A methionine on a helix lay amid the nonpolar patch that a 70-residue minibinder covered on its target, a glycosyltransferase 2-like domain-containing protein from Bifidobacterium. All structures and changes in binding described here were predicted by computation, and none was measured in the laboratory.

Target sequence: MHSLVRQSYANLEIIVVDDGSTDSSGRKCDAWAERDSRIRVIHQANKGLADARNTGLDTARGDYIGFVDSDDYTLPDMFSTMMRNIWESEADLSIISYERENPDGGIYSNALFGQKLVMTSEDAFKYVNMHGYFYVVAWDKLAKKELFDGLRYPLDAEYAEDSPVTYQLLDRAERIVYDSTPLYRYRMTKGSQSHGITDKFAQSTGNMLELVRKKYPQDEPYAAYGHLESIVGTYNRIVLAGKRKEWAEFERFARIRLRELMPLVESAKLMSKSQSLQWRLLAVSPTMYGVMYRCYKRSHPEISAH

Starting binder sequence: DVLEVMRAFLAAGDPDSPAAKKVVDYVFGDIEIEDDDGDRVTVRLPPDDDDEDGRPRFERMTKEELEELR

Predicted starting complex, target first:
């Protein structure tokens, strides 16, 4: 809350959704609302992140919409920078970068190539599927309110709810500005836990690939790469959880998509030699892939799934 | 090639042997990409077992995070 009150851009509407807290959090939010007239607090039953975001969308009166997750904070110039980028580029969607700190002290960012890009939707579907630029997260974006007309976060009580909405925003926007300046702060804690395995992200990237095929066909290799990456990432979680039998249909789906799409992705030179070998191994023998991947993870327990 | 990698891993016998570890390190090593200047940059995905796709994980976090969400 302090980081939002202290923003150098004063023209903010701050909507805080208290989704059924039973501790002092709701009263702290109410106290902040008494101290700053820009703050509005909505108390509701806990129905998950997607529902809280949709409540904010239904309530918002401002011309532009941004999201900030409760465990994160913003640097002082985040919204002034994002609004300046909108005004200078005549954009309807503004994207910035972030910094994350992992428990091991490593610093990670998708923004590997210090850049400012003014993009069409076609450009954006290329970069959203590449490393080093931006991604599907909600909290690094500031969008014209009209882009959310008839668009709400899905309520499936599962992960990856950002991506379906983000892909629609990228499609609806006429002009998108990306600024690699890292103005959002996110700290990963060692105790953070995922709740189960889902194929919802792979479904979302599959729908995105079909959208790209129809409207932005020059981006097909990038969208195929992003789709395959989401599939392999999901499969890696299935392997580590020992759930290959339960997810046999997903395994079959993964092999079919790998065989279909890898030639396109390889010809576009989007994969490292290591990724190409991994994905070919999975397509040929999921059993050998799984055994070897588990072996790799045992010798490198701190390394994330590829 | 894939068959050579599979054969080398099986030839190592013990999956925890140094030979087996070399094979899997070859297959699953970090991603390297070339920047605009031709320099190689290692891309490290977040070290996070819960990541479905090797990308930022905050979107997969639980509803406990929602207490202060807007």
């Amino acid at each position: 809350m302090h980081s939002l009150v202290r923003q150098s851009y004063a023209n903010l509407e701050i909507i805080v959704v208290d989704d059924g807290s039973t501790d002092s959090s709701g009263r702290k939010c109410d106290a902040w609302a008494e101290r700053d007239s820009r703050i509005r607090v909505i108390h509701q039953a806990n129905k998950g992140l997607a529902d809280a975001r949709n409540t904010g969308l239904d309530t918002a009166r401002g011309d532009y919409i941004g999201f900030v997750d409760s465990d994160d904070y913003t640097l002082p110039d985040m919204f002034s920078t994002m609004m300046r980028n909108i005004w200078e580029s005549e954009a309807d969607l503004s994207i910035i970068s972030y910094e994350r700190e992992n428990p091991d002290g490593g610093i990670y960012s998708n923004a590997l190539f210090g850049q400012k890009l003014v993009m069409t939707s076609e450009d954006a579907f290329k970069y959203v599927n590449m490393h080093g630029y931006f991604y599907v997260v909600a909290w690094d974006k500031l969008a014209k309110k009209e882009l959310f007309d008839g668009l709400r976060y899905p309520l499936d009580a599962e992960y990856a709810e950002d991506s379906p909405v983000t892909y629609q925003l990228l499609d609806r926007a006429e002009r998108i500005v990306y600024d690699s300046t890292p103005l959002y702060r996110y700290r990963m804690t060692k105790g953070s836990q995922s709740h189960g395995i889902t194929d919802k992200f792979a479904q979302s990237t599959g729908n995105m690939l079909e959208l790209v095929r129809k409207k932005y066909p020059q981006d097909e290799p990038y969208a195929a790469y992003g789709h395959l990456e989401s599939i392999v990432g999901t499969y890696n979680r299935i392997v580590l959880a020992g759930k290959r039998k339960e997810w046999a249909e997903f395994e079959r789906f993964a092999r079919i998509r790998l065989r279909e799409l890898m030639p396109l992705v390889e010809s576009a030179k989007l994969m490292s030699k290591s990724q190409s070998l991994q994905w070919r191994l999975l397509a040929v023998s999921p059993t050998m892939y799984g055994v070897m991947y588990r072996c790799y993870k045992r010798s490198h327990p701190e390394i994330s799934a590829h | 090639d894939v068959l050579e990698v599979m054969r080398a891993f099986l030839a190592a016998g013990d999956p925890d042997s140094p030979a087996a570890k070399k094979v899997v390190d070859y297959v699953f090593g970090d991603i390297e990409i070339e920047d605009d200047d031709g320099d190689r940059v290692t891309v490290r995905l977040p070290p996070d077992d819960d990541d479905e796709d090797g990308r930022p994980r905050f979107e997969r976090m639980t509803k406990e995070e929602l207490e202060e969400l807007r």

That methionine, Met292, met Val5 and Phe9 of the binder's first helix and Val24 and Phe28 of its second. The binder's strands and loops extended toward another surface, which included target Tyr108, Leu112 and Tyr135. Throughout, residues numbered 70 or lower belong to the binder, and those numbered 100 or higher to the target. Each design was compared with the parent sequence, the best one obtained up to that point.

## Design 1: Lys21Thr

Lys21Thr was predicted to leave binding about the same. Lys21, in the second helix, had rested against target Ser299, whereas the shorter threonine only grazed it, and the binder shifted on the target. Neither the reach nor the charge of lysine appeared important here. The starting sequence remained the parent.

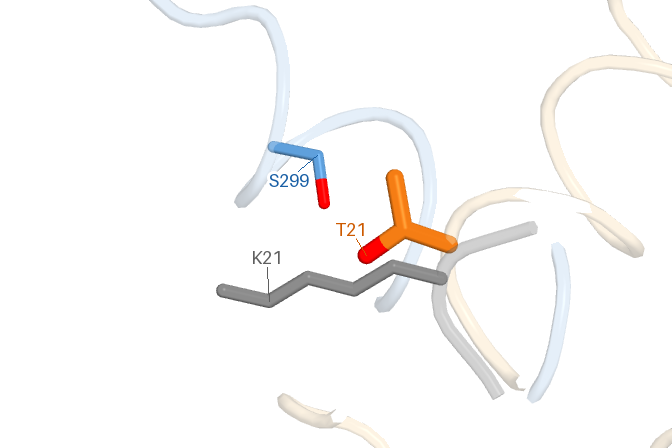
Lys21Thr beside target Ser299, with the old side chain in gray, the new one in orange and the target in blue. These views use one predicted model apiece and draw its polar contacts as dashes; a bond that most other predictions lack is treated as absent in the text.

## Design 2: Glu59Val

The Glu59Val substitution was predicted to stabilize the complex. Glutamate at this position in the third strand had no persistent partner on the target, but valine lay against the ring of Tyr108. A β-branched, nonpolar side chain suits both a strand and an aromatic neighbor, which may explain the gain.

The binder also repositioned, so the benefit need not have been purely local. Asp30 reached target Ser274, Pro46 reached Ile303 and Glu52 reached Tyr159, while Ile33 and Asp35 left Phe113. Val59 was carried forward in the parent sequence.

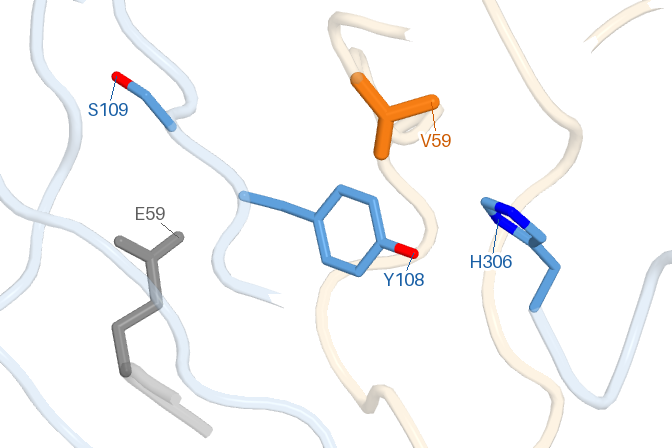
Glu59Val with target Tyr108, Ser109 and His306, the old binder superimposed on the new pose.

## Design 3: Phe9Tyr

Phe9Tyr was computed to be neutral. From the first helix, either ring covered target Met288, Val291 and Met292, and the added hydroxyl gained no hydrogen bond to the target. Elsewhere, Val27 met Met292 and Pro46 met Tyr296, without evident benefit. The patch seemed to accept either aromatic residue, and Phe9 was retained.

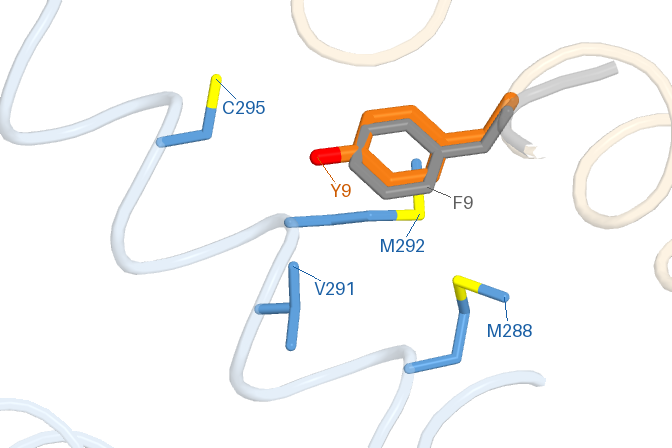
Phe9Tyr among target Met288, Val291, Met292 and Cys295.

## Design 4: Asp53Gly

No appreciable change in binding was predicted for Asp53Gly. The loop aspartate had leaned on target Tyr135 and Phe201, while glycine made only glancing contact with these rings and with Glu229 and Ser230. A carboxylate is a poor match for aromatic faces, so removing it may have sacrificed little. The substitution was not adopted.

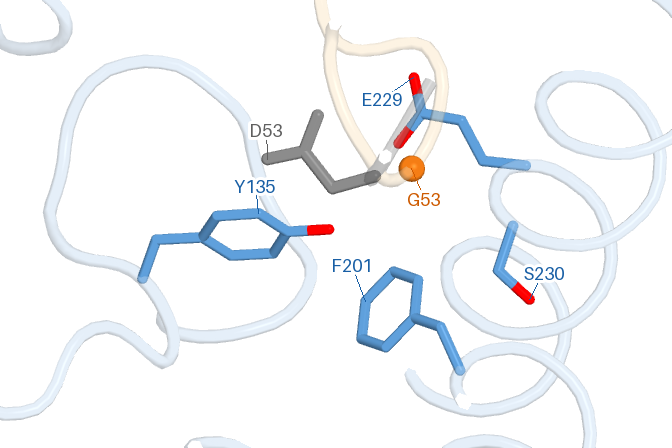
Asp53Gly near target Tyr135, Phe201, Glu229 and Ser230.

## Design 5: Phe58Leu

Phe58Leu brought neither a predicted gain nor a predicted loss. In the third strand, Phe58 had contacted target Leu112 and His131, and the smaller leucine kept only Leu112. The His131 contact therefore looked dispensable, at least while a nonpolar side chain still covered Leu112. The parent sequence was unchanged.

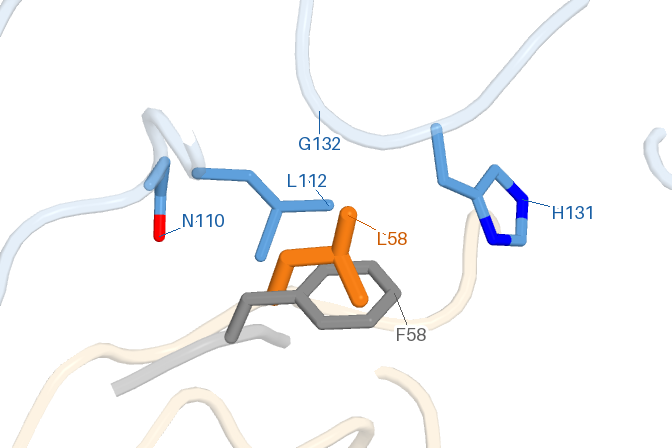
Phe58Leu with target Asn110, Leu112, His131 and Gly132.

## Design 6: Pro15Ala

With Pro15Ala, predicted binding stayed close to that of the parent sequence. Both residues merely brushed target Cys295 and Arg298 from the loop between the binder's helices, although Val27 again picked up Met292 in the variant. This peripheral position apparently did not depend on the rigidity of proline. Alanine was not carried forward.

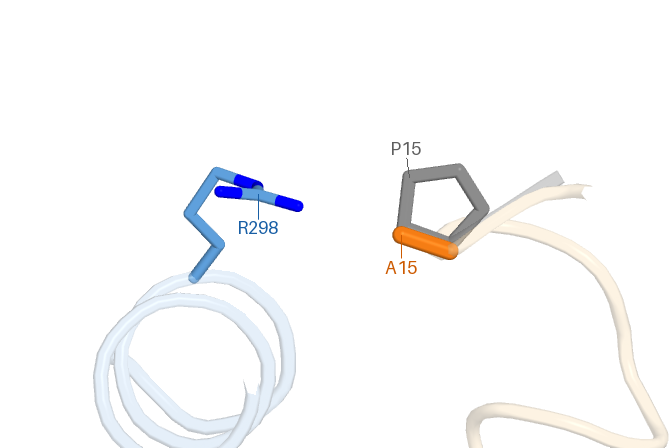
Pro15Ala next to target Arg298.

## Design 7: Pro47Glu

Pro47Glu had essentially no computed effect on binding. The loop proline had made marginal contact with target Lys297, whereas glutamate formed a hydrogen bond to Asn236. Glu32 also gained a hydrogen bond to Ser272, but Asp25 lost its bond to His300 and Asp30 withdrew from Ser274. These changes may have offset one another, and exposed hydrogen bonds often yield little because they replace bonds to water. The parent sequence kept Pro47.

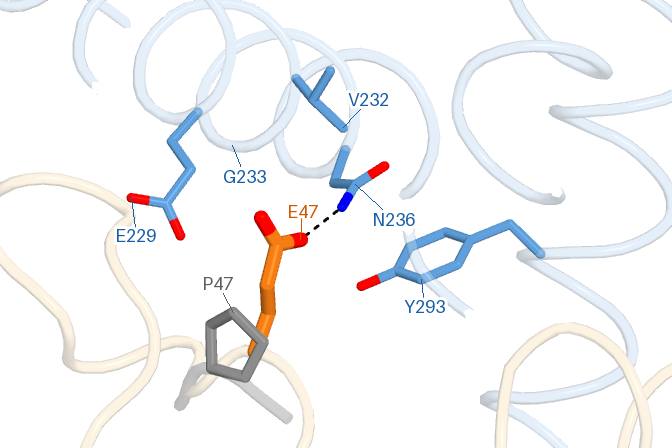
Pro47Glu with target Glu229, Val232, Gly233, Asn236 and Tyr293.

## Design 8: Phe9Ser

Phe9Ser was predicted to impair binding. The phenyl ring had spanned target Met288, Val291 and Met292, but the serine variant could not be placed reliably on the target, so its contacts could not be assigned. A small, polar side chain was presumably unable to bury this hydrophobic surface. Because tyrosine had been tolerated, loss of the ring was a likelier cause than the hydroxyl itself. The substitution was discarded.

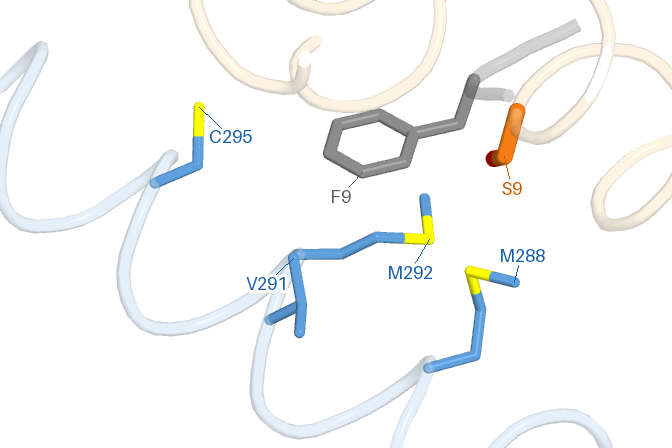
Phe9Ser shown with target Met288, Val291, Met292 and Cys295.

## Design 9: Phe9Ile

The Phe9Ile substitution was computed to be unfavorable. Isoleucine preserved the contacts with target Met288 and Met292 but no longer engaged Val291. New contacts of Met6 with Val284, Pro15 with Val291 and Val27 with Met292 did not compensate. Together with the tyrosine and serine variants, this suggested that hydrophobicity alone was insufficient and that the position called for the reach and breadth of an aromatic ring. Phe9 stayed in the parent sequence.

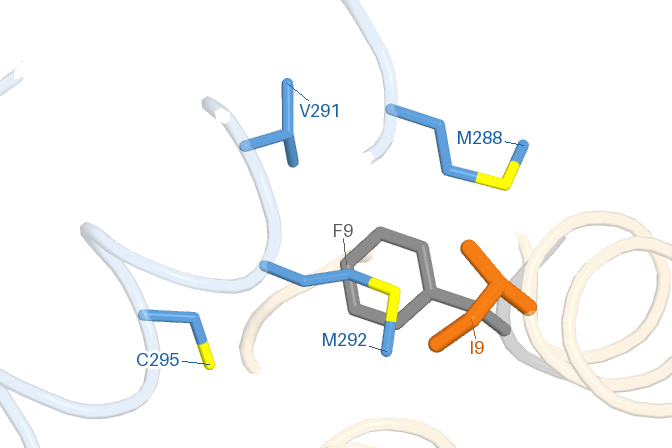
Phe9Ile facing target Met288, Val291, Met292 and Cys295.

## Design 10: Gly29Asn

Gly29Asn gave a predicted gain in binding. In the loop after the second helix, glycine had scarcely reached target Tyr296, whereas asparagine both lay against it and formed a hydrogen bond to it. Tyrosine offers a ring and a polar hydroxyl, so a short amide plausibly complemented it where glycine had no side chain to offer.

Farther away, Asp25 settled against His300, Glu34 against Leu112 and Phe58 against Ser109. The contacts of Pro46 with Ile303, Phe58 with His131 and Leu69 with His306 disappeared. Asn29 joined Val59 in the parent sequence.

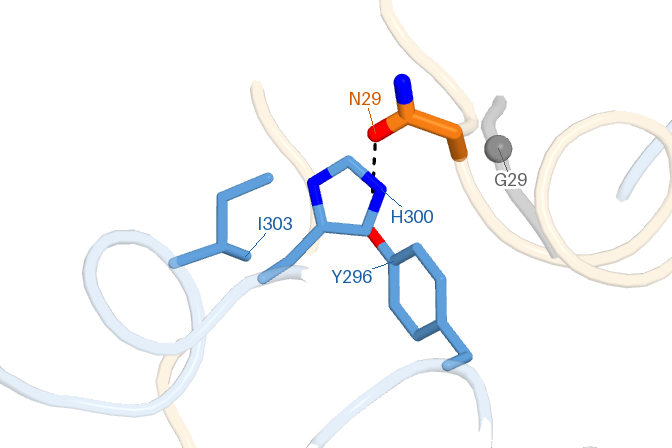
Gly29Asn with target Tyr296, His300 and Ile303.

## Design 11: Phe58Tyr

Phe58Tyr was predicted to improve binding. Both residues made a main-chain hydrogen bond with the backbone of target Ser109 and lay along Asn110, Ala111, Leu112 and Gly132. Tyrosine lost the packing against Ser109 and added no hydrogen bond to the target, so its own contacts did not explain the result.

The preceding loop may have contributed. Arg55 gained packing and a backbone hydrogen bond with Asn110, and Arg57 was no longer close to the similarly charged Arg100. Asp48 exchanged a salt bridge with Arg100 for contact with Tyr108. This design became the parent sequence.

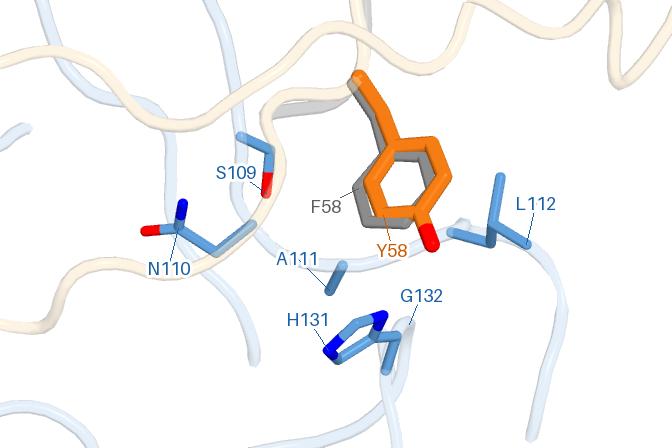
Phe58Tyr alongside target Ser109, Asn110, Ala111, Leu112, His131 and Gly132.

## Design 12: Tyr26Arg

Tyr26Arg was predicted to destabilize the complex. In the second helix, Tyr26 had formed a hydrogen bond to target Lys273 and rested on Leu277, while arginine only skimmed Ser274 and Leu277. Losing these interactions probably mattered, and a positive charge may also have been unwelcome near Lys273.

The loop changes seen with Phe58Tyr were also reversed: Arg55 left Asn110, Asp48 returned from Tyr108 to Arg100, and Arg57 again approached Arg100. Tyr26 was retained.

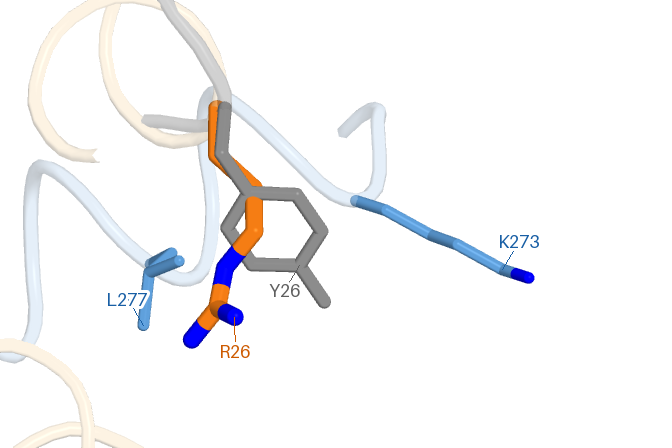
Tyr26Arg near target Lys273 and Leu277.

## Design 13: Asp48Leu

Asp48Leu was computed to be favorable. The loop aspartate had touched target Tyr108 while lying close to the negative charge of Glu302. Leucine kept the Tyr108 contact and added one with Ile303, probably replacing electrostatic repulsion with nonpolar burial.

Its neighbors engaged the target's C-terminal segment as well. Asp49 lay against Ile303, with a hydrogen bond between their backbones, and Asp50 met Ala305. Leu48 was incorporated into the parent sequence.

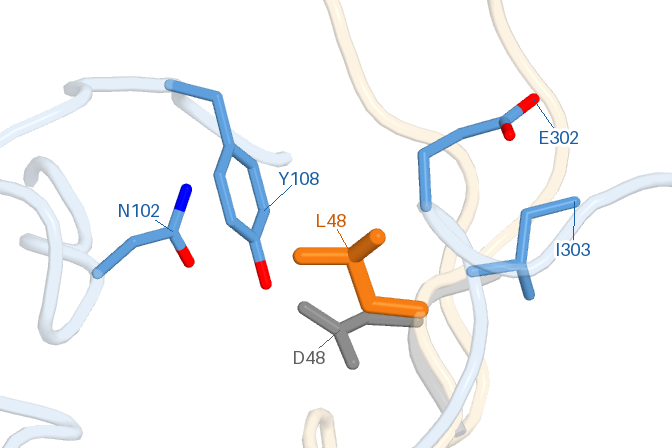
Asp48Leu among target Asn102, Tyr108, Glu302 and Ile303.

## Design 14: Phe28His

A large predicted loss of binding followed Phe28His. At the end of the second helix, Phe28 had nestled among target Gln278, Tyr289, Met292, Tyr293 and Tyr296. No dependable binding arrangement emerged for the histidine variant, leaving its contacts unknown. Although also aromatic, histidine is smaller and more polar, and it probably suited this largely hydrophobic pocket poorly. The substitution was rejected.

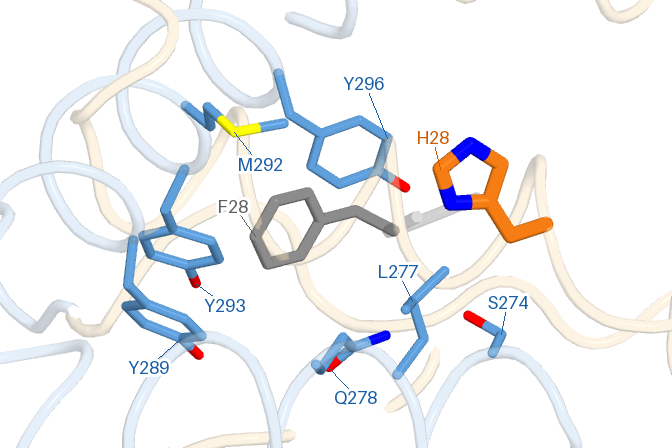
Phe28His, with the variant superimposed on the earlier pose, amid target Ser274, Leu277, Gln278, Tyr289, Met292, Tyr293 and Tyr296.

## The resulting binder and the preferences of the site

Design 13 was the best overall, combining Gly29Asn, Asp48Leu, Phe58Tyr and Glu59Val. It was predicted to bind far better than the starting sequence, and its interface was modelled with confidence.

Final binder sequence: DVLEVMRAFLAAGDPDSPAAKKVVDYVFNDIEIEDDDGDRVTVRLPPLDDDEDGRPRYVRMTKEELEELR

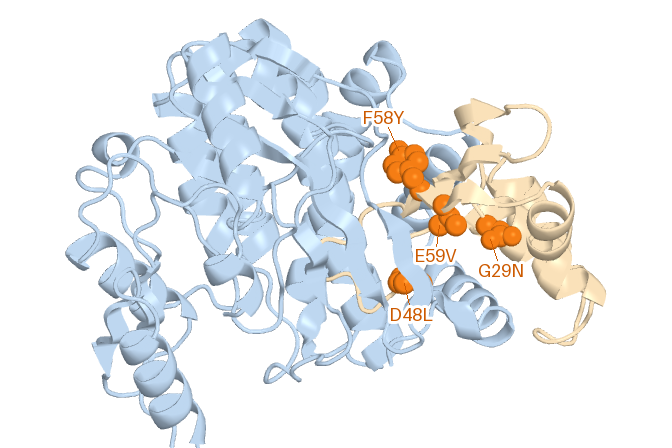
The whole final complex, with the target in pale blue, the binder in pale orange and the side chains that differ from the start as orange spheres.

The predictions favored a hydrophobic helical face around target Met292, with phenylalanine at binder position 28 and phenylalanine or tyrosine at position 9. Tyrosine was preferred to arginine at position 26, beside Leu277. Val2, Val5, Met6, Leu10, Val24 and Val27 completed this face, although they were never varied.

Beyond the helices, the predictions favored a short amide at position 29 beside Tyr296, a nonpolar residue at 48 between Tyr108 and Ile303, and tyrosine at 58 along the Ser109 to Leu112 segment. Valine was preferred to glutamate at 59, though its Tyr108 contact did not persist in the final model. Loop residues 49 to 55 supplied salt bridges to Lys297, Arg100 and Glu229, whose separate contributions were not established. The substitutions tried at positions 15, 21, 47 and 53 made little computed difference in the parent sequences where they were tested.

The choices to avoid, according to these predictions, were serine or isoleucine in place of the ring at position 9, a positive charge at 26 near Lys273, a negative charge at 48 near Glu302 and, above all, a smaller, polar ring at 28.